Mutating an antibody Fv against a bacterial isomerase

The target was 5-carboxymethyl-2-hydroxymuconate isomerase from Hyphomicrobiales.

Target sequence: MEPEIDLRAIVDAVHRSAVDSDLFKIGGIRVRTLKHEIYKVADGNPENAFLHVRVAILEGRSVPDREKLGNMTIEAVDKLLAKARAKRGIALSVEVGEIDHNMSLKRNTLHSQGSAA

Starting Fv, numbered sequentially along each chain: VH: QVQLLQSGAELVRPGSSVKISCKASGYDDTNFSIHWVKQRPGQGLEWIGQIEVKFGYTHYNGNFRDKATLTADKSSSTAYMHLSSLTSEDSAVYFCARGDRLYPSENYWGQGTLVTVSA VL: DIQMTQSPASLSVSVGETVTITCRASENIDGELIWYQQKQGKSPQLLVYAASNLKDGVPSRFSGSGSGTQYSLKINSLQSEDFGSYYCQHYEMGTVTFGAGTKLEIK

Computed backbone of the complex, before any changes:
């Protein structure tokens, strides 16, 4: 049976939204999924489902930039849920949070060549 | 194959305004940005700004914030640039362009639109 | 914002010679640099992306190199069709920055 939600497509859409937002260096983008096996949504109907996307970005972006990122992300994910939405209630949410610059430590070789770091 | 087709040349008087278009064609349902670039005769390339066609978000070179207004029509995949309060300094060829940060070899330019501001 | 300093502003050279054009960024750009060729009366055309990758169809006599703040476009064995203007470009945080350009004239 084909899954109602294509998680690979969701990962690709979230990644593309991060790229298109122009708020990330490409080498700093990481997208991953976590599937919850035990949950209760809204009124508790076992057919209810949820999908939550948490986007973490370095502090220093303006509120409009973070709103842009959130809007682009939820729009891209929402259009991948049409099949599942036809069969069940789905709660979709996107949260954009900030990372404290001084608490973010990186050693990264995924950027374009020629970096001293 | 993506193509960018710009509207035709404009001959206008000082103090007037002009709106030029850039229509994107090809099979592409993703969000994309159209960039606008000015080139005066014998001069280099000067970036004006960009617009994301799907969402309408804009980003301007500060030197053009009071000169250029970028809009887009998502349904026709067409971007527009409105230039106001024209002077002879605005006489130039204006290009639209589209790139892709993940696939940088996908780099497309319109043919250019000549705007001539003459008394 | 990042500034791109391109040199020389112009060159007059003979067919068969080797030409080097440089572009210096005001800060590290991690190889995120594009080179364009523009023929008189035409739109710019992509030559090199990500500092060193030739676009398909560009002759192998063109090469891009560099890292950090310093980048070069080299043309070996110049041909008459290489006449025109060359621009470097960097893109960051929604902003495009062009070098001032290099006009290549063939003697």
């Amino acid at each position: 049976m084909e899954p109602e939600i294509d998680l690979r497509a969701i990962v690709d859409a979230v990644h593309r939204s991060a790229v298109d937002s122009d708020l990330f260096k490409i080498g700093g983008i990481r997208v991953r999924t976590l599937k919850h096996e035990i949950y209760k949504v809204a009124d508790g109907n076992p057919e209810n489902a949820f999908l939550h996307v948490r986007v973490a970005i370095l502090e220093g972006r303006s509120v409009p930039d973070r709103e842009k990122l959130g809007n682009m992300t939820i729009e891209a994910v929402d259009k991948l849920l049409a099949k599942a939405r036809a069969k069940r209630g789905i709660a979709l949410s996107v949260e954009v949070g900030e990372i404290d610059h001084n608490m973010s430590l990186k050693r990264n070789t995924l950027h374009s060549q020629g970096s001293a770091a | 194959q993506v193509q960018l087709l710009q509207s035709g040349a404009e001959l206008v008087r000082p103090g007037s305004s002009v709106k030029i278009s850039c229509k994107a064609s090809g099979y592409d349902d993703t969000n994309f940005s159209i960039h606008w670039v000015k080139q005066r005769p014998g001069q280099g390339l000067e970036w004006i700004g960009q617009i994301e066609v799907k969402f309408g978000y804009t980003h301007y070179n500060g030197n053009f914030r009071d000169k250029a207004t970028l809009t887009a029509d998502k349904s026709s995949s067409t971007a527009y640039m409105h230039l106001s309060s024209l002077t002879s300094e605005d006489s130039a060829v204006y290009f639209c362009a589209r790139g892709d940060r993940l696939y940088p070899s996908e780099n497309y330019w319109g043919q250019g639109t000549l705007v001539t501001v003459s008394a | 914002d990042i500034q791109m300093t391109q040199s020389p502003a112009s060159l007059s050279v003979s067919v068969g010679e080797t030409v080097t054009i440089t572009c210096r960024a005001s800060e590290n750009i991690d190889g995120e640099l594009i080179w364009y060729q523009q023929k008189q009366g035409k739109s710019p055309q992509l030559l090199v992306y990500a500092a060193s990758n030739l676009k398909d169809g560009v002759p192998s006599r063109f090469s891009g190199s560099g890292s950090g703040t310093q980048y070069s476009l080299k043309i070996n064995s110049l041909q008459s069709e290489d006449f025109g203007s060359y621009y470097c470009q960097h893109y960051e945080m929604g902003t495009v920055t062009f070098g001032a350009g290099t006009k290549l004239e063939i003697k």

Every structure here, and every gain, loss or tie in binding, was computed rather than measured.

The first variant carried heavy-chain Y57H, replacing a tyrosine that lay against target K68 and hydrogen-bonded to target N71. The prediction classed it as affinity-reducing, so the starting design remained the reference, the best design so far. The variant could not be placed reliably on the target. Histidine may have been too short to supply both contacts.

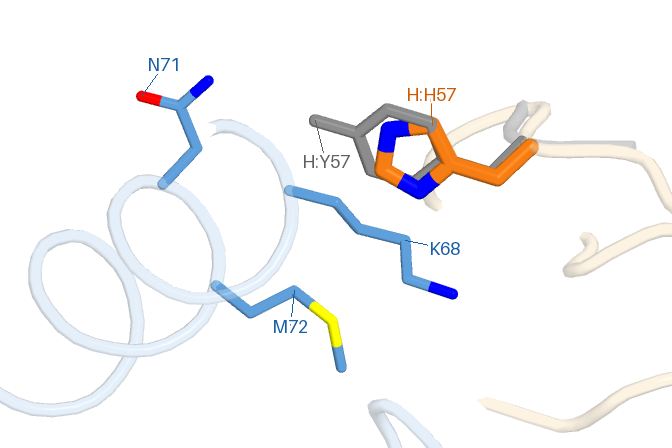
Heavy-chain Y57H, with the old side chain in gray, the new one in orange, and target K68, N71 and M72 in blue. Throughout, dashed lines are the polar contacts of just the one model drawn; only those that persist from model to model count as bonds in the text.

Light-chain M93K put a charge in place of a methionine that rested on target L23. The takeaway was that predicted binding held steady, and the reference stayed. The pose shifted, the lysine only grazed target D22, and heavy-chain D29 gained a salt bridge to target K79, perhaps offsetting the lost packing.

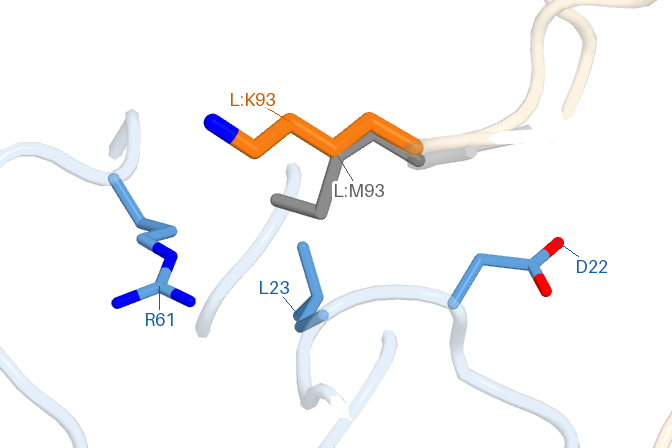
Light-chain M93K with target D22, L23 and R61.

Heavy-chain D29S removed an acid that, in the reference, only brushed target K79. With this mutation, affinity was expected to stay about level, and it was not kept. Serine made the same glancing contact, suggesting that the charge mattered little in this pose.

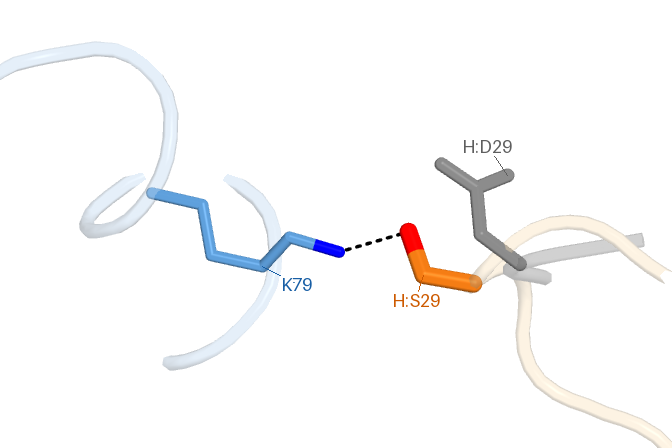
Heavy-chain D29S with target K79.

Heavy-chain E52R reversed the charge of a CDR-H2 residue that had no consistent target contact. The variant was predicted to outperform the reference and took its place. The arginine formed a salt bridge with target D20, hydrogen-bonded to its backbone, and packed against target D20 and M72. A long, positive side chain probably suited this acidic spot better than another acid did.

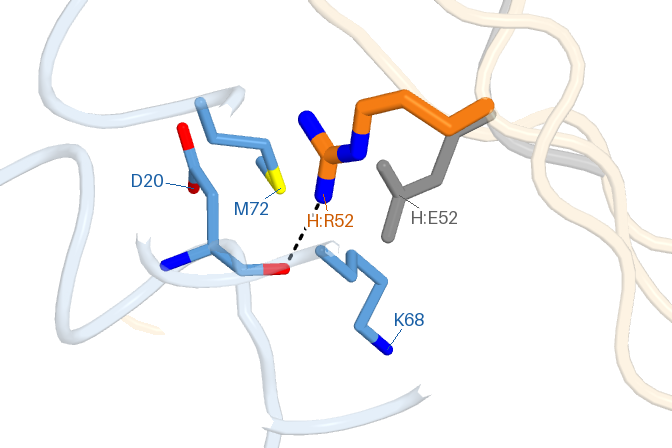
Heavy-chain E52R with target D20, K68 and M72.

With E52R carried forward, heavy-chain S105W put a bulky ring on a CDR-H3 position that made no steady contact with the target. It was classed as strongly affinity-reducing in the prediction and was dropped. No dependable pose emerged to explain this, though tryptophan may have crowded the loop.

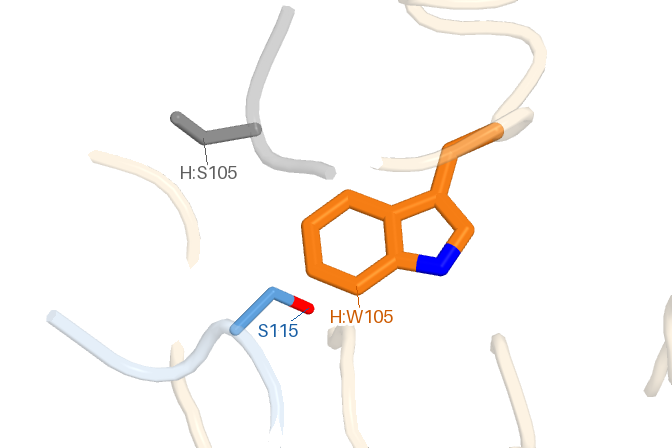
Heavy-chain S105W laid onto the earlier design's pose, with target S115.

Light-chain Y91F removed the hydroxyl from a tyrosine that both packed against and hydrogen-bonded to target D22. Modelled binding held steady, so the reference kept its tyrosine. Phenylalanine preserved the packing and also reached target A117. Heavy-chain Q50 picked up a hydrogen bond to target D22, possibly compensating for the missing one, while heavy-chain R52 lost its packing against target M72.

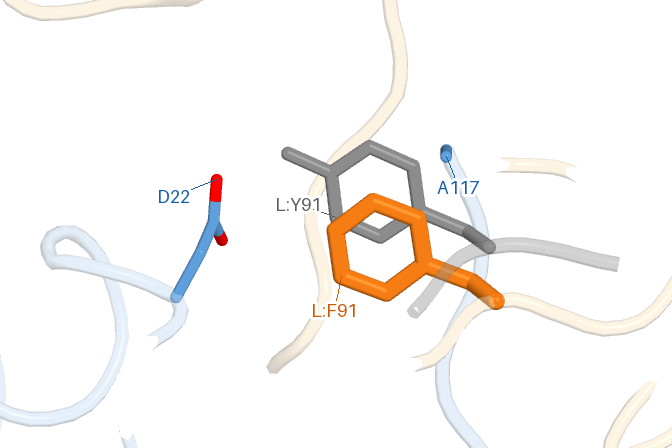
Light-chain Y91F with target D22 and A117.

Heavy-chain Y103L replaced a CDR-H3 tyrosine that just skimmed target R16. With leucine there, affinity was predicted to fall, and the reference stood. Leucine made no lasting target contact, although heavy-chain D29 gained a salt bridge to target K79. These contacts did not readily explain the decline; the ring may have helped support the loop.

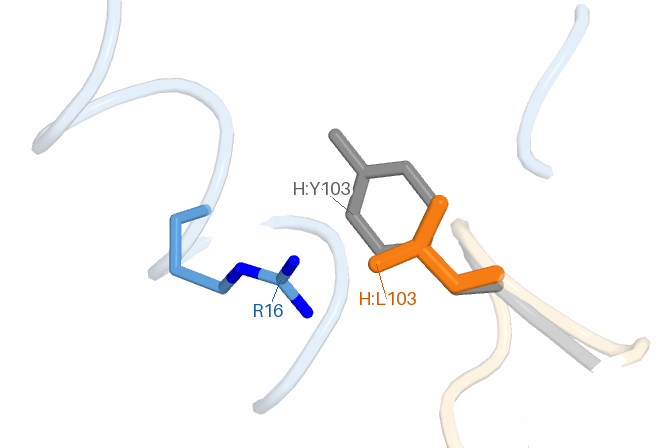
Heavy-chain Y103L with target R16.

Heavy-chain D100Q neutralized the CDR-H3 aspartate that formed a salt bridge with target R16. The reference remained the better predicted binder by a wide margin. The variant had no reliable pose. Glutamine can hydrogen-bond but cannot balance arginine's charge, so losing the ion pair was a likely cause.

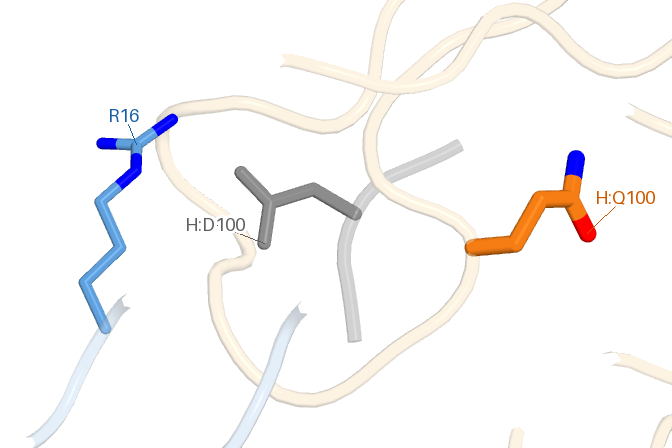
Heavy-chain D100Q with target R16.

Heavy-chain F55Y+L102A changed two packing residues. The phenylalanine had lain against target M72 and E75, and the leucine against target H15, R16 and V19. The pair was computed to be strongly affinity-reducing and was discarded. No binding mode could be trusted. Alanine may have left a gap against the target helix, or the added hydroxyl may have fitted poorly, but neither mutation was tested alone.

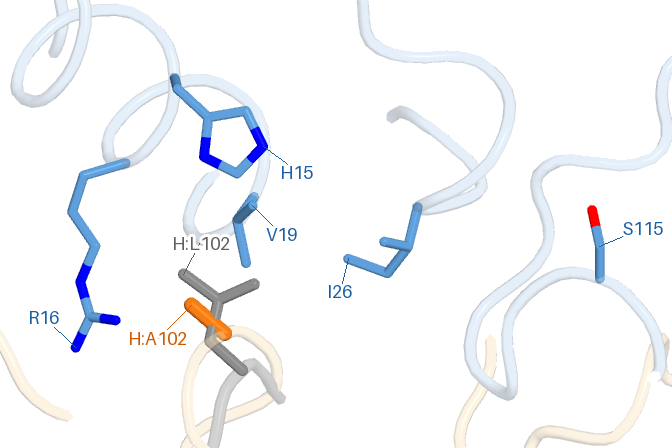
Heavy-chain L102A with target H15, R16, V19, I26 and S115.

The next variant was heavy-chain R101L + light-chain Y91T. The arginine had hydrogen-bonded to the backbone of target V19 and F24, packed against target V19 and I26, and formed a salt bridge with target D22, which the tyrosine also contacted. Predicted binding deteriorated sharply, and neither mutation was kept. The pose was uncertain. Removing two partners of target D22 along with the backbone bonds plausibly did the damage, though the blame could not be divided.

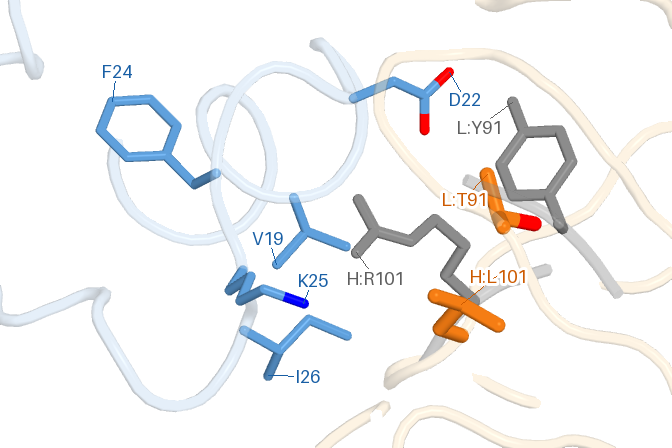
Heavy-chain R101L + light-chain Y91T with target V19, D22, F24, K25 and I26.

Heavy-chain P104N replaced a CDR-H3 proline with no stable target contact in the reference. With asparagine there, affinity was expected to fall steeply, so the proline stayed. The variant could not be positioned with confidence. Proline restricts the backbone, and it may have held the neighboring contact residues in place.

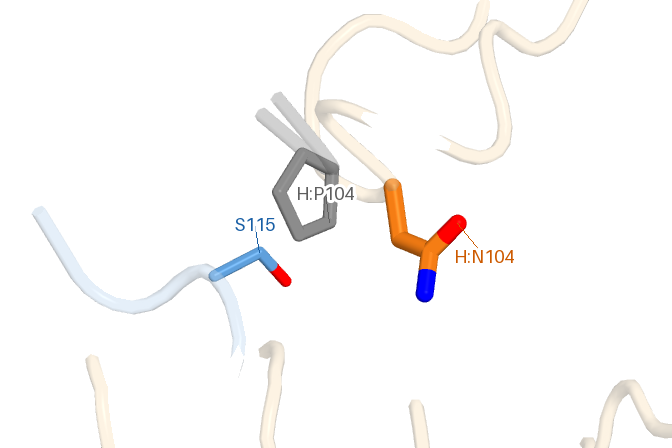
Heavy-chain P104N laid onto the earlier design's pose, with target S115.

Light-chain L33F enlarged a CDR-L1 residue that did not consistently touch the target. This variant beat the reference in predicted binding and replaced it. Phenylalanine made no steady contact either, but heavy-chain Q50 gained a hydrogen bond to target D22 and light-chain E32 settled against target I26. Meanwhile, heavy-chain R52 lost its packing against target M72, and light-chain D30 lost its salt bridge to target K25. The benefit was probably indirect, through a rearrangement of nearby loops.

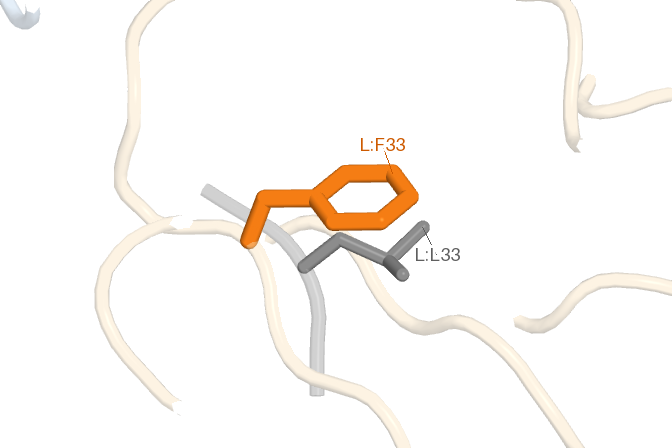
Light-chain L33F, with no target residue near enough to be drawn.

On the reference carrying E52R and L33F came heavy-chain G99F + light-chain Y91F. The glycine had no regular target contact, while the tyrosine still packed against and hydrogen-bonded to target D22. The prediction classed the pair as affinity-enhancing, and both were carried forward. Heavy-chain F99 made no steady target contact, and light-chain F91 kept only the packing. Heavy-chain R52 regained target M72, while heavy-chain N31 lost a hydrogen bond to target D20. Y91F alone had been neutral in an earlier reference, hinting that G99F helped shape CDR-H3, but no variant isolated that mutation.

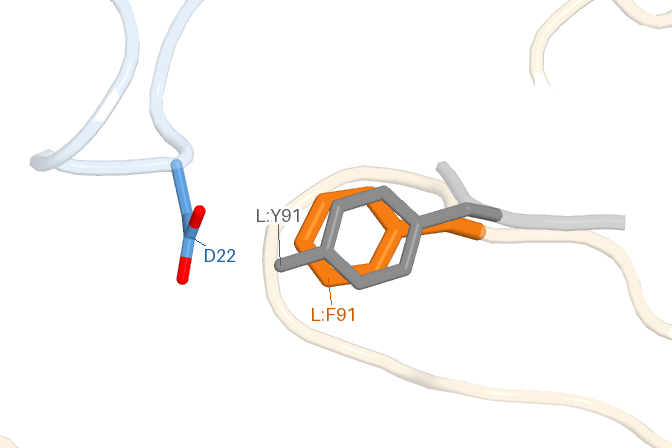
Light-chain Y91F with target D22.

Heavy-chain R52Y replaced the arginine that held target D20 through a salt bridge, a backbone hydrogen bond and packing, and also leaned on target M72. The reference was predicted to be the better binder and was retained. Tyrosine hydrogen-bonded to target D22 and the backbone of target D20 and S21, and packed against target D20, K68 and M72. However, the salt bridge was gone, heavy-chain Y57 lost its packing against target M72, and heavy-chain R98 sat near the like-charged target R16. Those costs apparently outweighed the new contacts.

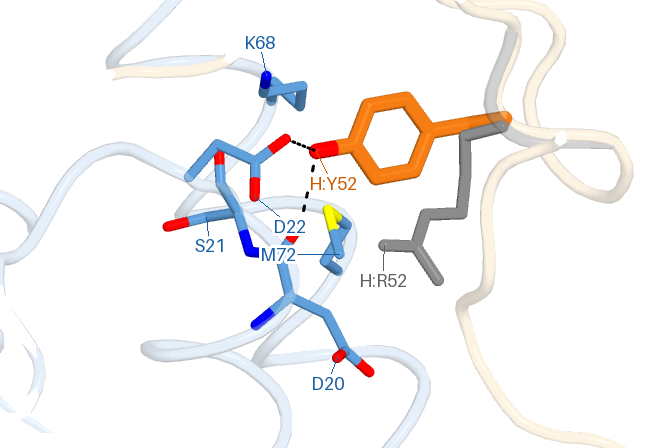
Heavy-chain R52Y with target D20, S21, D22, K68 and M72.

The best design overall combined heavy-chain E52R+G99F with light-chain L33F+Y91F. It was predicted to bind far better than the starting design, with moderate confidence in the modelled interface.

Final sequence: VH: QVQLLQSGAELVRPGSSVKISCKASGYDDTNFSIHWVKQRPGQGLEWIGQIRVKFGYTHYNGNFRDKATLTADKSSSTAYMHLSSLTSEDSAVYFCARFDRLYPSENYWGQGTLVTVSA VL: DIQMTQSPASLSVSVGETVTITCRASENIDGEFIWYQQKQGKSPQLLVYAASNLKDGVPSRFSGSGSGTQYSLKINSLQSEDFGSYYCQHFEMGTVTFGAGTKLEIK

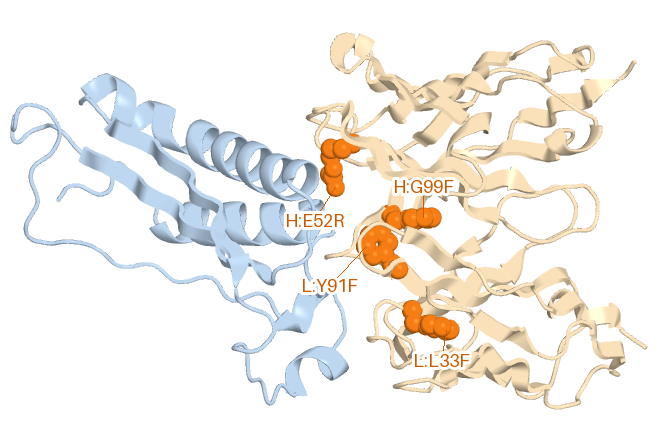
The final complex, with the target in pale blue, the binder in pale orange, and side chains that differ from the start as orange spheres.

For this target, the predictions favored matched charges: heavy-chain arginine at 52 facing target D20, aspartate at 100 facing target R16, and probably arginine at 101 facing target D22 and the nearby backbone. They preferred tyrosine to histidine at heavy-chain 57, against target K68 and N71. Hydrophobic heavy-chain F55 and L102 covered the target helices, although, like R101, they were changed only in paired mutations. At light-chain 91, an aromatic ring against target D22 sufficed without a hydroxyl.

Away from direct contacts, the predictions favored phenylalanine at light-chain 33 and, together with light-chain Y91F, at heavy-chain 99. They argued against giving up the salt bridges to target D20 and R16, even where other contacts were gained, and against disturbing heavy-chain Y103, P104 and S105, where every mutation tried lowered predicted binding despite little direct contact with the target.